The starting design is a helical minibinder of 83 residues, and it has no reliably predicted way of sitting on its target, a DinB-like domain-containing protein from Acidisarcina polymorpha. None of these binders has been made or assayed, so all structures and effects on binding are computed.

Target sequence: MGFVEEHPELLDVPCDVLDTGTVRALLHHIVMAELRYAQRLCGEVESDYEDVPQTVPAMISTHEGMKQRVERLLWRSIPSLSENHVF

Starting binder sequence: SERKIKAKQEADANIVILEAMKDGFIPRGARKEIQEQLAKEIVKLLRGNEKLSKEILNSPPEEMTDETIDELIEMFKEIRDSL

Folding the sequences together gives this model.
């Protein structure tokens, strides 16, 4: 949570990046690309871009879902951090 | 003029993009297995903003610290406010 939550109106600023039209559309595209990649790594069905609205709450929820998936994958890839890391 | 309005809009867009990068919505560094694939996709998405794309493409993740991002934000604010 942060800037996007505090200033949702600034997402409608015009933006030419990838012909998206606004920063909102750009962020939506980025968030969906990240989620779909994380879903693939987790063996899940990839969400369609149109399934997630370009609203701030939906994009934040989607981004947090991606972060949780990445963290879960990272924990599985790291040797145990418990009481004994040798052996 | 239309030129000034467009330049202000571009500066504002760059500020919002950089703030989103600080929040983690746009990658600036990550674990290797995720970062490489997402970085390629993000670079494609940002190529329309040539200046920002070059800074992201040419900067290693450790150089895109919060302090560096804040400096870029202030630069674009100064540009916007000068128009």

## Alanine at position 23

What happens when D23A removes a carboxylate from the binder's first helix? The candidate ranks worse than the start. Neither design settles into a trustworthy pose, so contacts cannot tell us why.

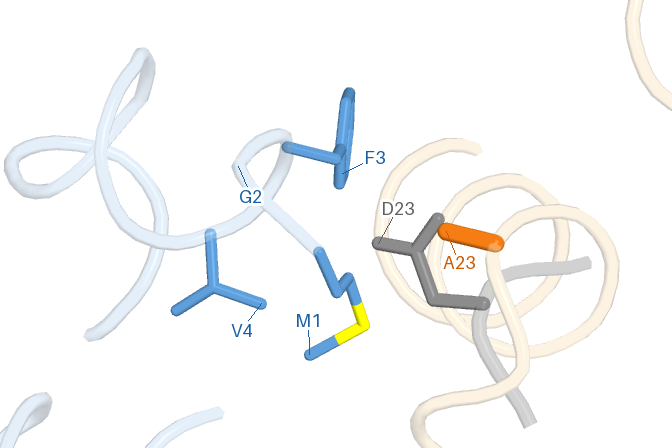
D23A near target Met1, Gly2, Phe3 and Val4, with the old side chain gray, the new one orange and target residues blue. Only one of the repeated predictions is pictured each time, with dashes for its possible hydrogen bonds; the text follows the consensus of the predictions, so the two can differ.

## Serine at position 23

And if D23S puts a small hydroxyl there instead? This too is a poorer predicted binder, and its placement remains uncertain. Serine can form hydrogen bonds but lacks aspartate's reach and charge, either of which may matter. The start remains the running best.

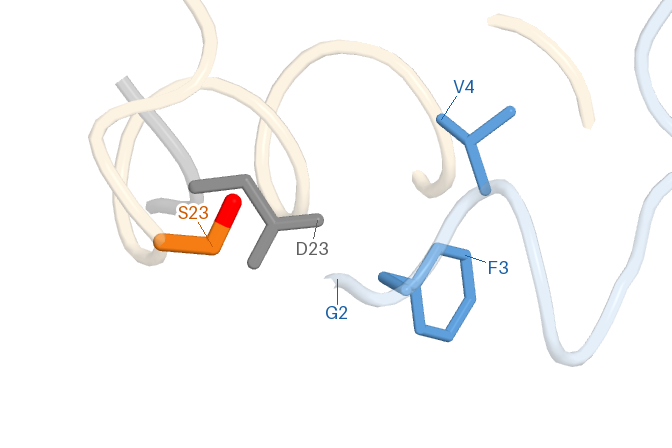
D23S beside target Gly2, Phe3 and Val4.

## The first helix and the loop

What do we get from E19H/F25I, which changes the first helix and the loop after it? Computed binding goes up, and this becomes the running best. A well-defined pose appears, with binder His19 against target Phe3 and binder Ile25 against target Val4 and Ile60. Trading a carboxylate for a ring plausibly suits the aromatic Phe3, while branched isoleucine may fit its aliphatic neighbors better than phenylalanine does. Because the edits arrive together, we cannot divide the credit.

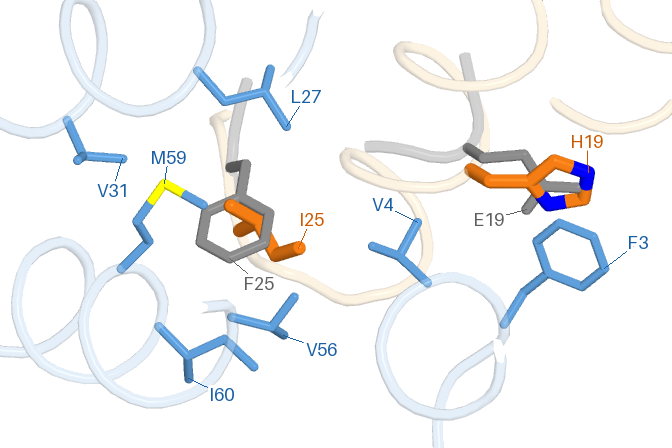
F25I and E19H, with target residues including Phe3, Val4 and Ile60.

## Aspartate at position 13

How does the first helix take the added charge of A13D? The candidate ranks far worse. In the running best, binder Ala13 rests against target Cys15; with aspartate, the binder has no dependable placement. A larger, charged group is probably costly where a methyl fits closely.

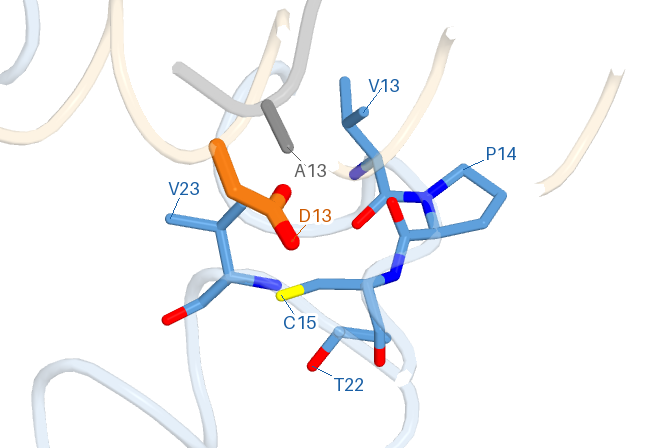
A13D near target Val13, Pro14, Cys15 and Val23.

## Threonine in the loop

Is I26T, which swaps one branched loop residue for another, a gain or a loss? It is expected to hurt badly. Binder Ile26 lies against Leu27 and Ile30 on a target helix, and with threonine the pose becomes uncertain. The shorter side chain likely covers less of this nonpolar patch and brings a hydroxyl with no partner.

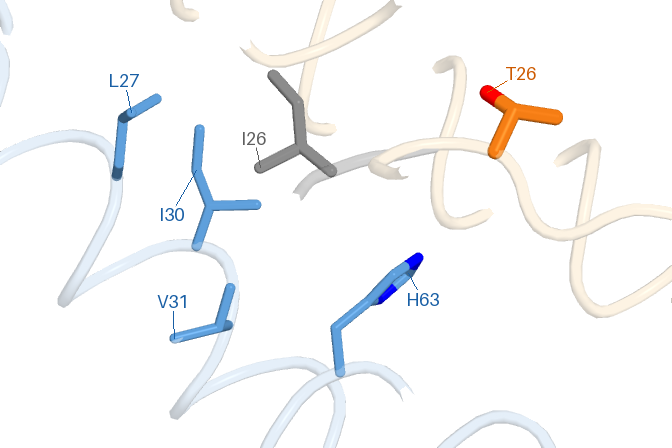
I26T among target Leu27, Ile30, Val31 and His63.

## Proline at position 23

What does D23P do at the end of the first helix? The candidate is far inferior by the score. In the running best, binder Asp23 touches target Gly2 and Val4 and hydrogen-bonds to the backbone of Phe3, Val4 and Glu5. Those three begin a target helix, where exposed amide groups welcome a carboxylate cap. Proline cannot supply one and may also distort the binder's helix; no clear pose survives. A need for this cap would also fit the alanine and serine results.

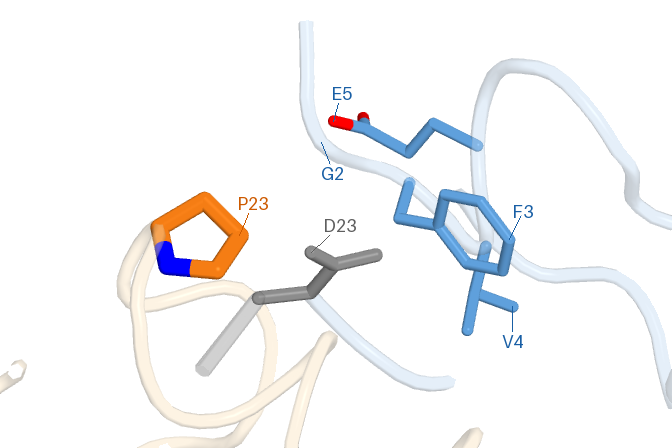
D23P beside target Gly2, Phe3, Val4 and Glu5.

## Threonine in the second helix

What about I34T, which puts a smaller, more polar residue in the second helix? It ranks better and is carried forward. Binder Ile34 contacts target Tyr37 and Val70, whereas Thr34 keeps only Val70. The pose shifts, parting binder Ile42 from target Ile30 and binder Leu45 from target Leu18. Lost contacts do not explain an improvement, though the smaller side chain may let the binder settle more comfortably.

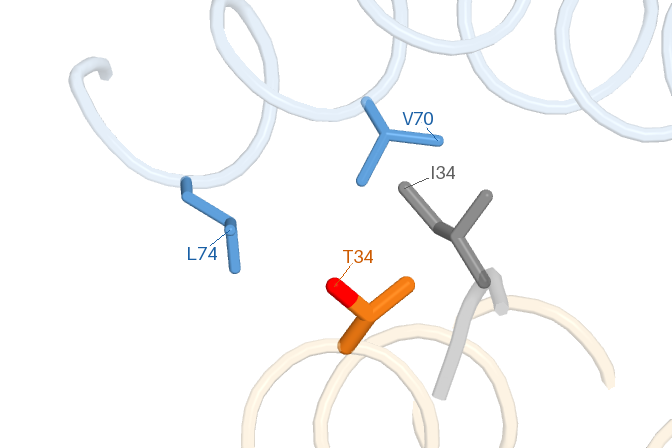
I34T with target Val70 and Leu74.

## Around the loop and along both sides

Where does Q9N/D23S/G24L/L45I take us? Computed binding drops sharply, and the pose is no longer reliable. In the running best, binder Gln9 meets target Pro14, Asp23 caps the target helix, and the loop's Gly24 grazes target His63; Leu45, in the second helix, has no lasting contact. Losing the cap and crowding the loop with leucine are both plausible causes, but neither is isolated.

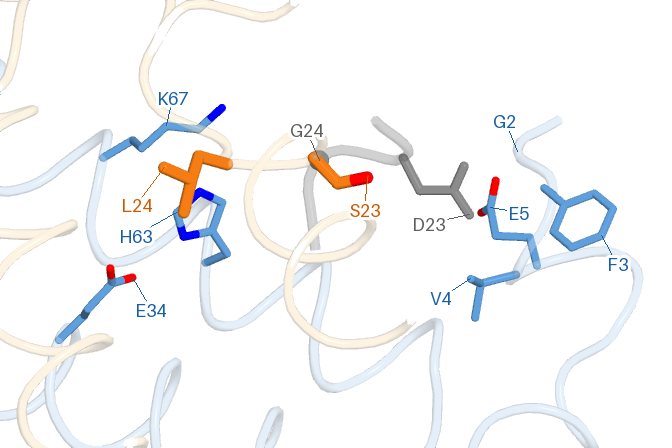
D23S and G24L, with target residues including Phe3, Val4, Glu5 and His63.

## Positions 19, 25, 34 and 37

Suppose H19E/I25F/T34I/Q37K restores three starting residues and adds a lysine to the second helix: what follows? We get a much poorer predicted binder. With no settled pose, we no longer see binder His19 on target Phe3, Ile25 on target Val4 and Ile60, or Thr34 on target Val70. Binder Gln37 has no steady partner to lose. Undoing the earlier gains could account for this, leaving lysine's own effect unknown.

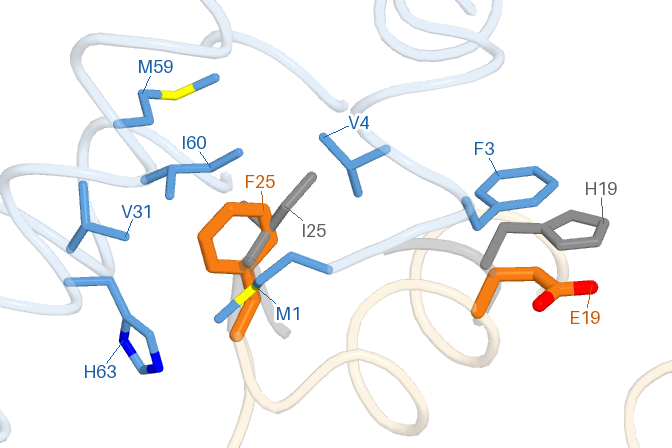
I25F and H19E near target Phe3, Val4, Ile60 and His63.

## Edits across three helices

How does D23S/G29S/A39V/E55M fare? It ranks far below the running best and cannot be placed with confidence. Binder Gly29 and Ala39 in the second helix, and Glu55 in the third, make no regular contact with the target. That leaves the loss of Asp23's backbone hydrogen bonds as the leading suspect, although the other edits could affect the binder's fold.

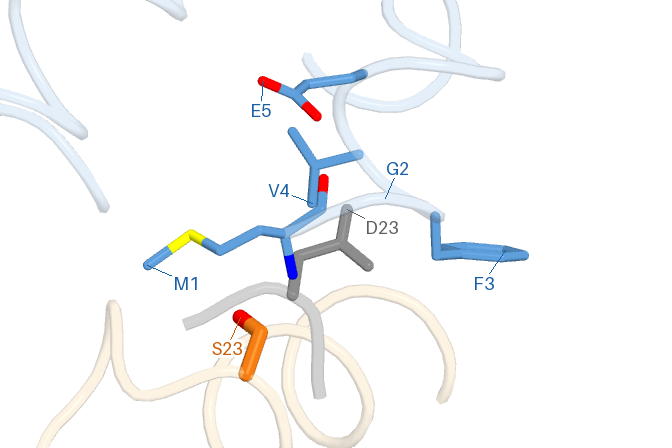
D23S next to target Gly2, Phe3, Val4 and Glu5.

## Position 10 and the second helix

What comes of E10Q/G29S/Q35F/Q37L? Computed binding rises greatly, giving us a new running best. None of the replaced residues holds a steady target contact. Now binder Gln10 hydrogen-bonds to the backbone of target Asp16, Leu37 packs against target Leu18, and Ser29 brushes target Glu34, while Phe35 finds no lasting partner. A neutral amide plausibly suits the acidic Asp16 region better than glutamate, and leucine offers Leu18 a nonpolar surface.

The pose also moves. Binder Gly24 gains a backbone hydrogen bond to target His63, and Ile25 reaches target Leu27 and Met59, while Gln9 leaves target Pro14. The gain belongs to the edits as a set.

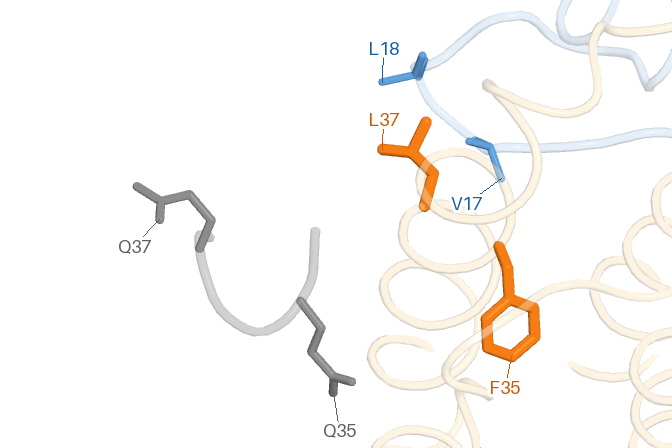
Q37L and Q35F, with target Val17 and Leu18.

## Positions 13, 23, 26 and 38

Several edits in A13V/D23N/I26L/L38T look conservative, but what is their joint effect? They are expected to hurt a great deal, and the pose becomes doubtful. Valine adds bulk where binder Ala13 meets target Cys15, asparagine removes the charge from the Asp23 cap, and leucine reshapes Ile26's fit against target Leu27 and Ile30. Binder Leu38, in the second helix, only skims target Val17 and Leu26. Similar chemistry may not suffice in a close fit, but we cannot single out a cause.

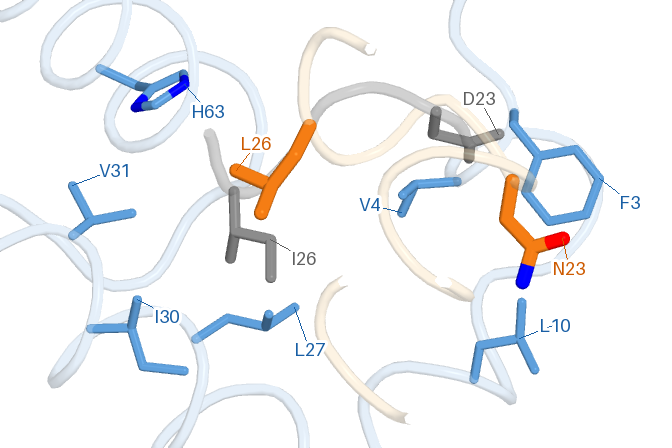
D23N and I26L, with target residues including Phe3, Val4, Leu27 and Ile30.

## Positions 20, 24, 25 and 37

Does A20G/G24T/I25N/L37E raise or lower computed binding? It lowers it steeply, leaving no convincing pose. In the running best, binder Ala20 touches target Leu27, Leu37 touches target Leu18, and Ile25 nestles among target Val4, Leu27, Val56, Met59 and Ile60. These edits remove nonpolar surface or make it polar. Threonine may also strain the loop, where the backbones of Gly24 and Ile25 hydrogen-bond to target His63.

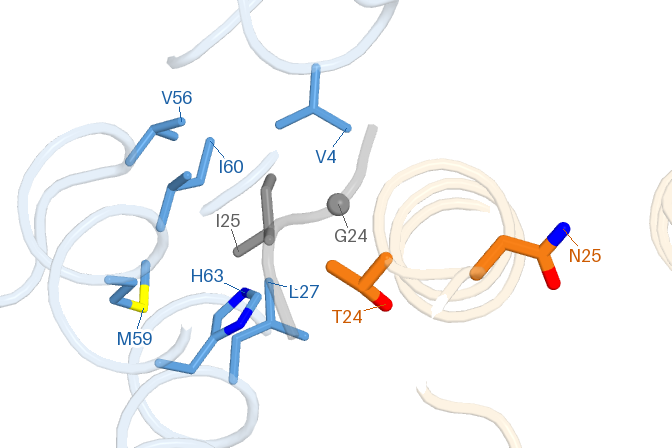
I25N and G24T near target Val4, Leu27, Met59, Ile60 and His63.

## Bulk and charge in the second helix

What should we expect from A30L/E41K, which enlarges one side chain and reverses another's charge? The candidate ranks much worse. Binder Ala30 lies against target Glu34, and Glu41 against target Val17 and the like-charged Asp16. Lysine might seem a natural partner for Asp16, yet neither new residue keeps a steady contact. Binder Ile25 also leaves target Leu27, which apparently is not offset by Gln9 regaining target Pro14 or by binder Glu33 moving away from target Glu34's like charge.

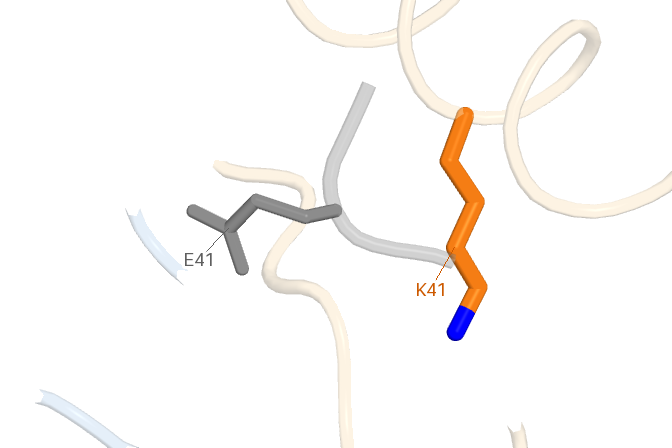
E41K, with no target residue near enough to be drawn.

## Glycine at position 41

What if E41G simply removes that side chain? Computed binding is essentially unchanged, and the running best keeps Glu41. The packing against target Asp16 and Val17 disappears along with the repulsion from Asp16, so the two may cancel. This casts suspicion on A30L in the previous candidate, though lysine could do harm that glycine does not.

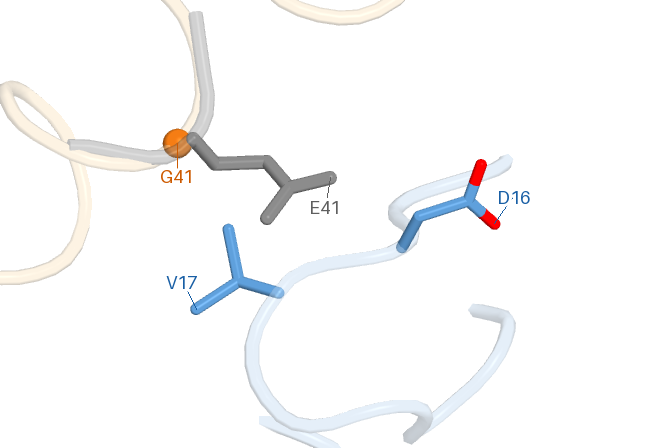
E41G beside target Asp16 and Val17.

## Along the first helix

How does the binder respond to K6N/A13L/I17Y/H19V? It is a far poorer predicted binder, with no firm placement. Binder Lys6 forms a salt bridge with target Asp16 that neutral asparagine cannot reproduce. Leucine and tyrosine add bulk where Ala13 meets target Cys15 and Ile17 meets target Val23 and Leu27, and valine removes the His19 ring from target Phe3. Any of these could contribute.

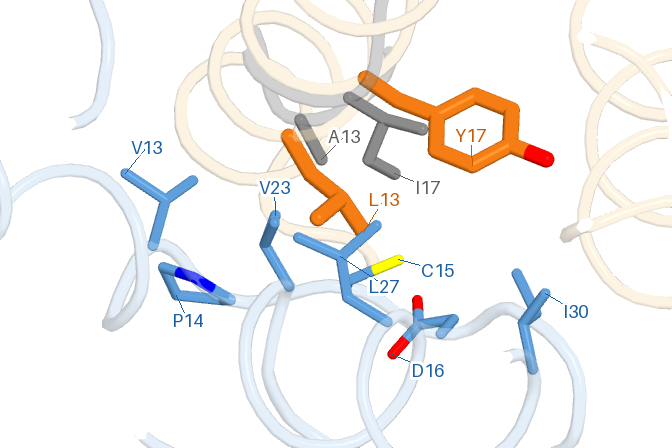
I17Y and A13L, with target residues including Cys15, Val23 and Leu27.

## Leucine at position 16

What does one extra carbon do when V16L lengthens a side chain in the first helix? The candidate is markedly inferior by the score. Binder Val16 contacts target Leu10 and Val23; leucine keeps these and adds Phe3 and Val13, while binder Ile17 picks up target Leu26. However, binder Gln10 and Asp23 lose their hydrogen bonds to the backbones of target Asp16 and Glu5, respectively, and Ile25 loses target Val56. Leucine seems to act as a wedge, adding local packing while loosening the fit elsewhere.

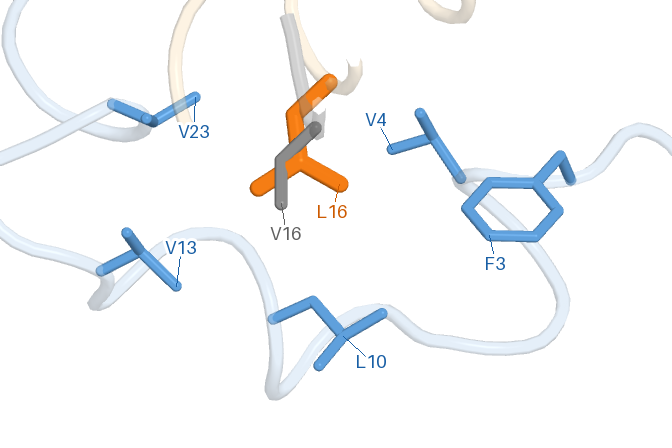
V16L among target Phe3, Val4, Leu10, Val13 and Val23.

## What this target wants

The best design overall carries E10Q/E19H/F25I/G29S/I34T/Q35F/Q37L. It ranks far better than the start, and its interface is predicted with confidence.

Final binder sequence: SERKIKAKQQADANIVILHAMKDGIIPRSARKETFELLAKEIVKLLRGNEKLSKEILNSPPEEMTDETIDELIEMFKEIRDSL

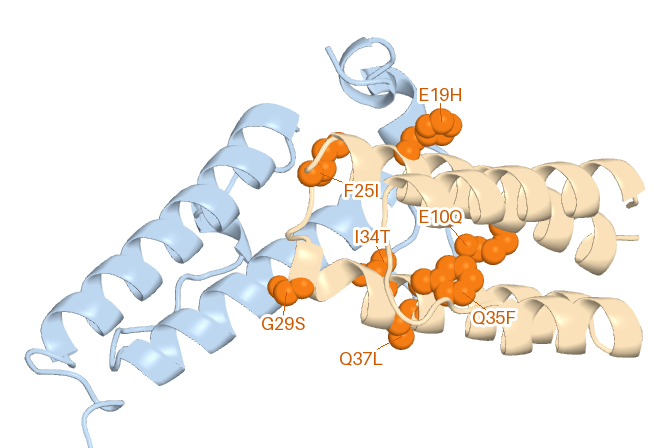
The final complex, with the target pale blue, the binder pale orange and side chains that differ from the start as orange spheres.

The predictions favor a binder whose first helix and loop lay closely fitted nonpolar side chains on the target. Single edits support a small Ala13 against target Cys15, Val16 against target Leu10 and Val23, and Ile26 against target Leu27 and Ile30. They also support Asp23, whose carboxylate appears to cap the target helix beginning at Phe3. In the second helix, Thr34, now against target Ile30, is preferred to isoleucine.

Grouped edits suggest keeping binder Ile25 in the hydrophobic patch around target Val4, Met59 and Ile60, the His19 ring on target Phe3, and Leu37 on target Leu18. They also point to aliphatic Ile17 and Ala20 near target Leu27, Gly24 beside target His63, a small residue at position 30, and a positive Lys6 and neutral Gln10 near target Asp16. The binder's Glu41 side chain appears dispensable.

The predictions argue against losing the aspartate cap, putting polar or charged groups on the nonpolar patches, and enlarging side chains that already fit, even when the extra bulk makes new contacts.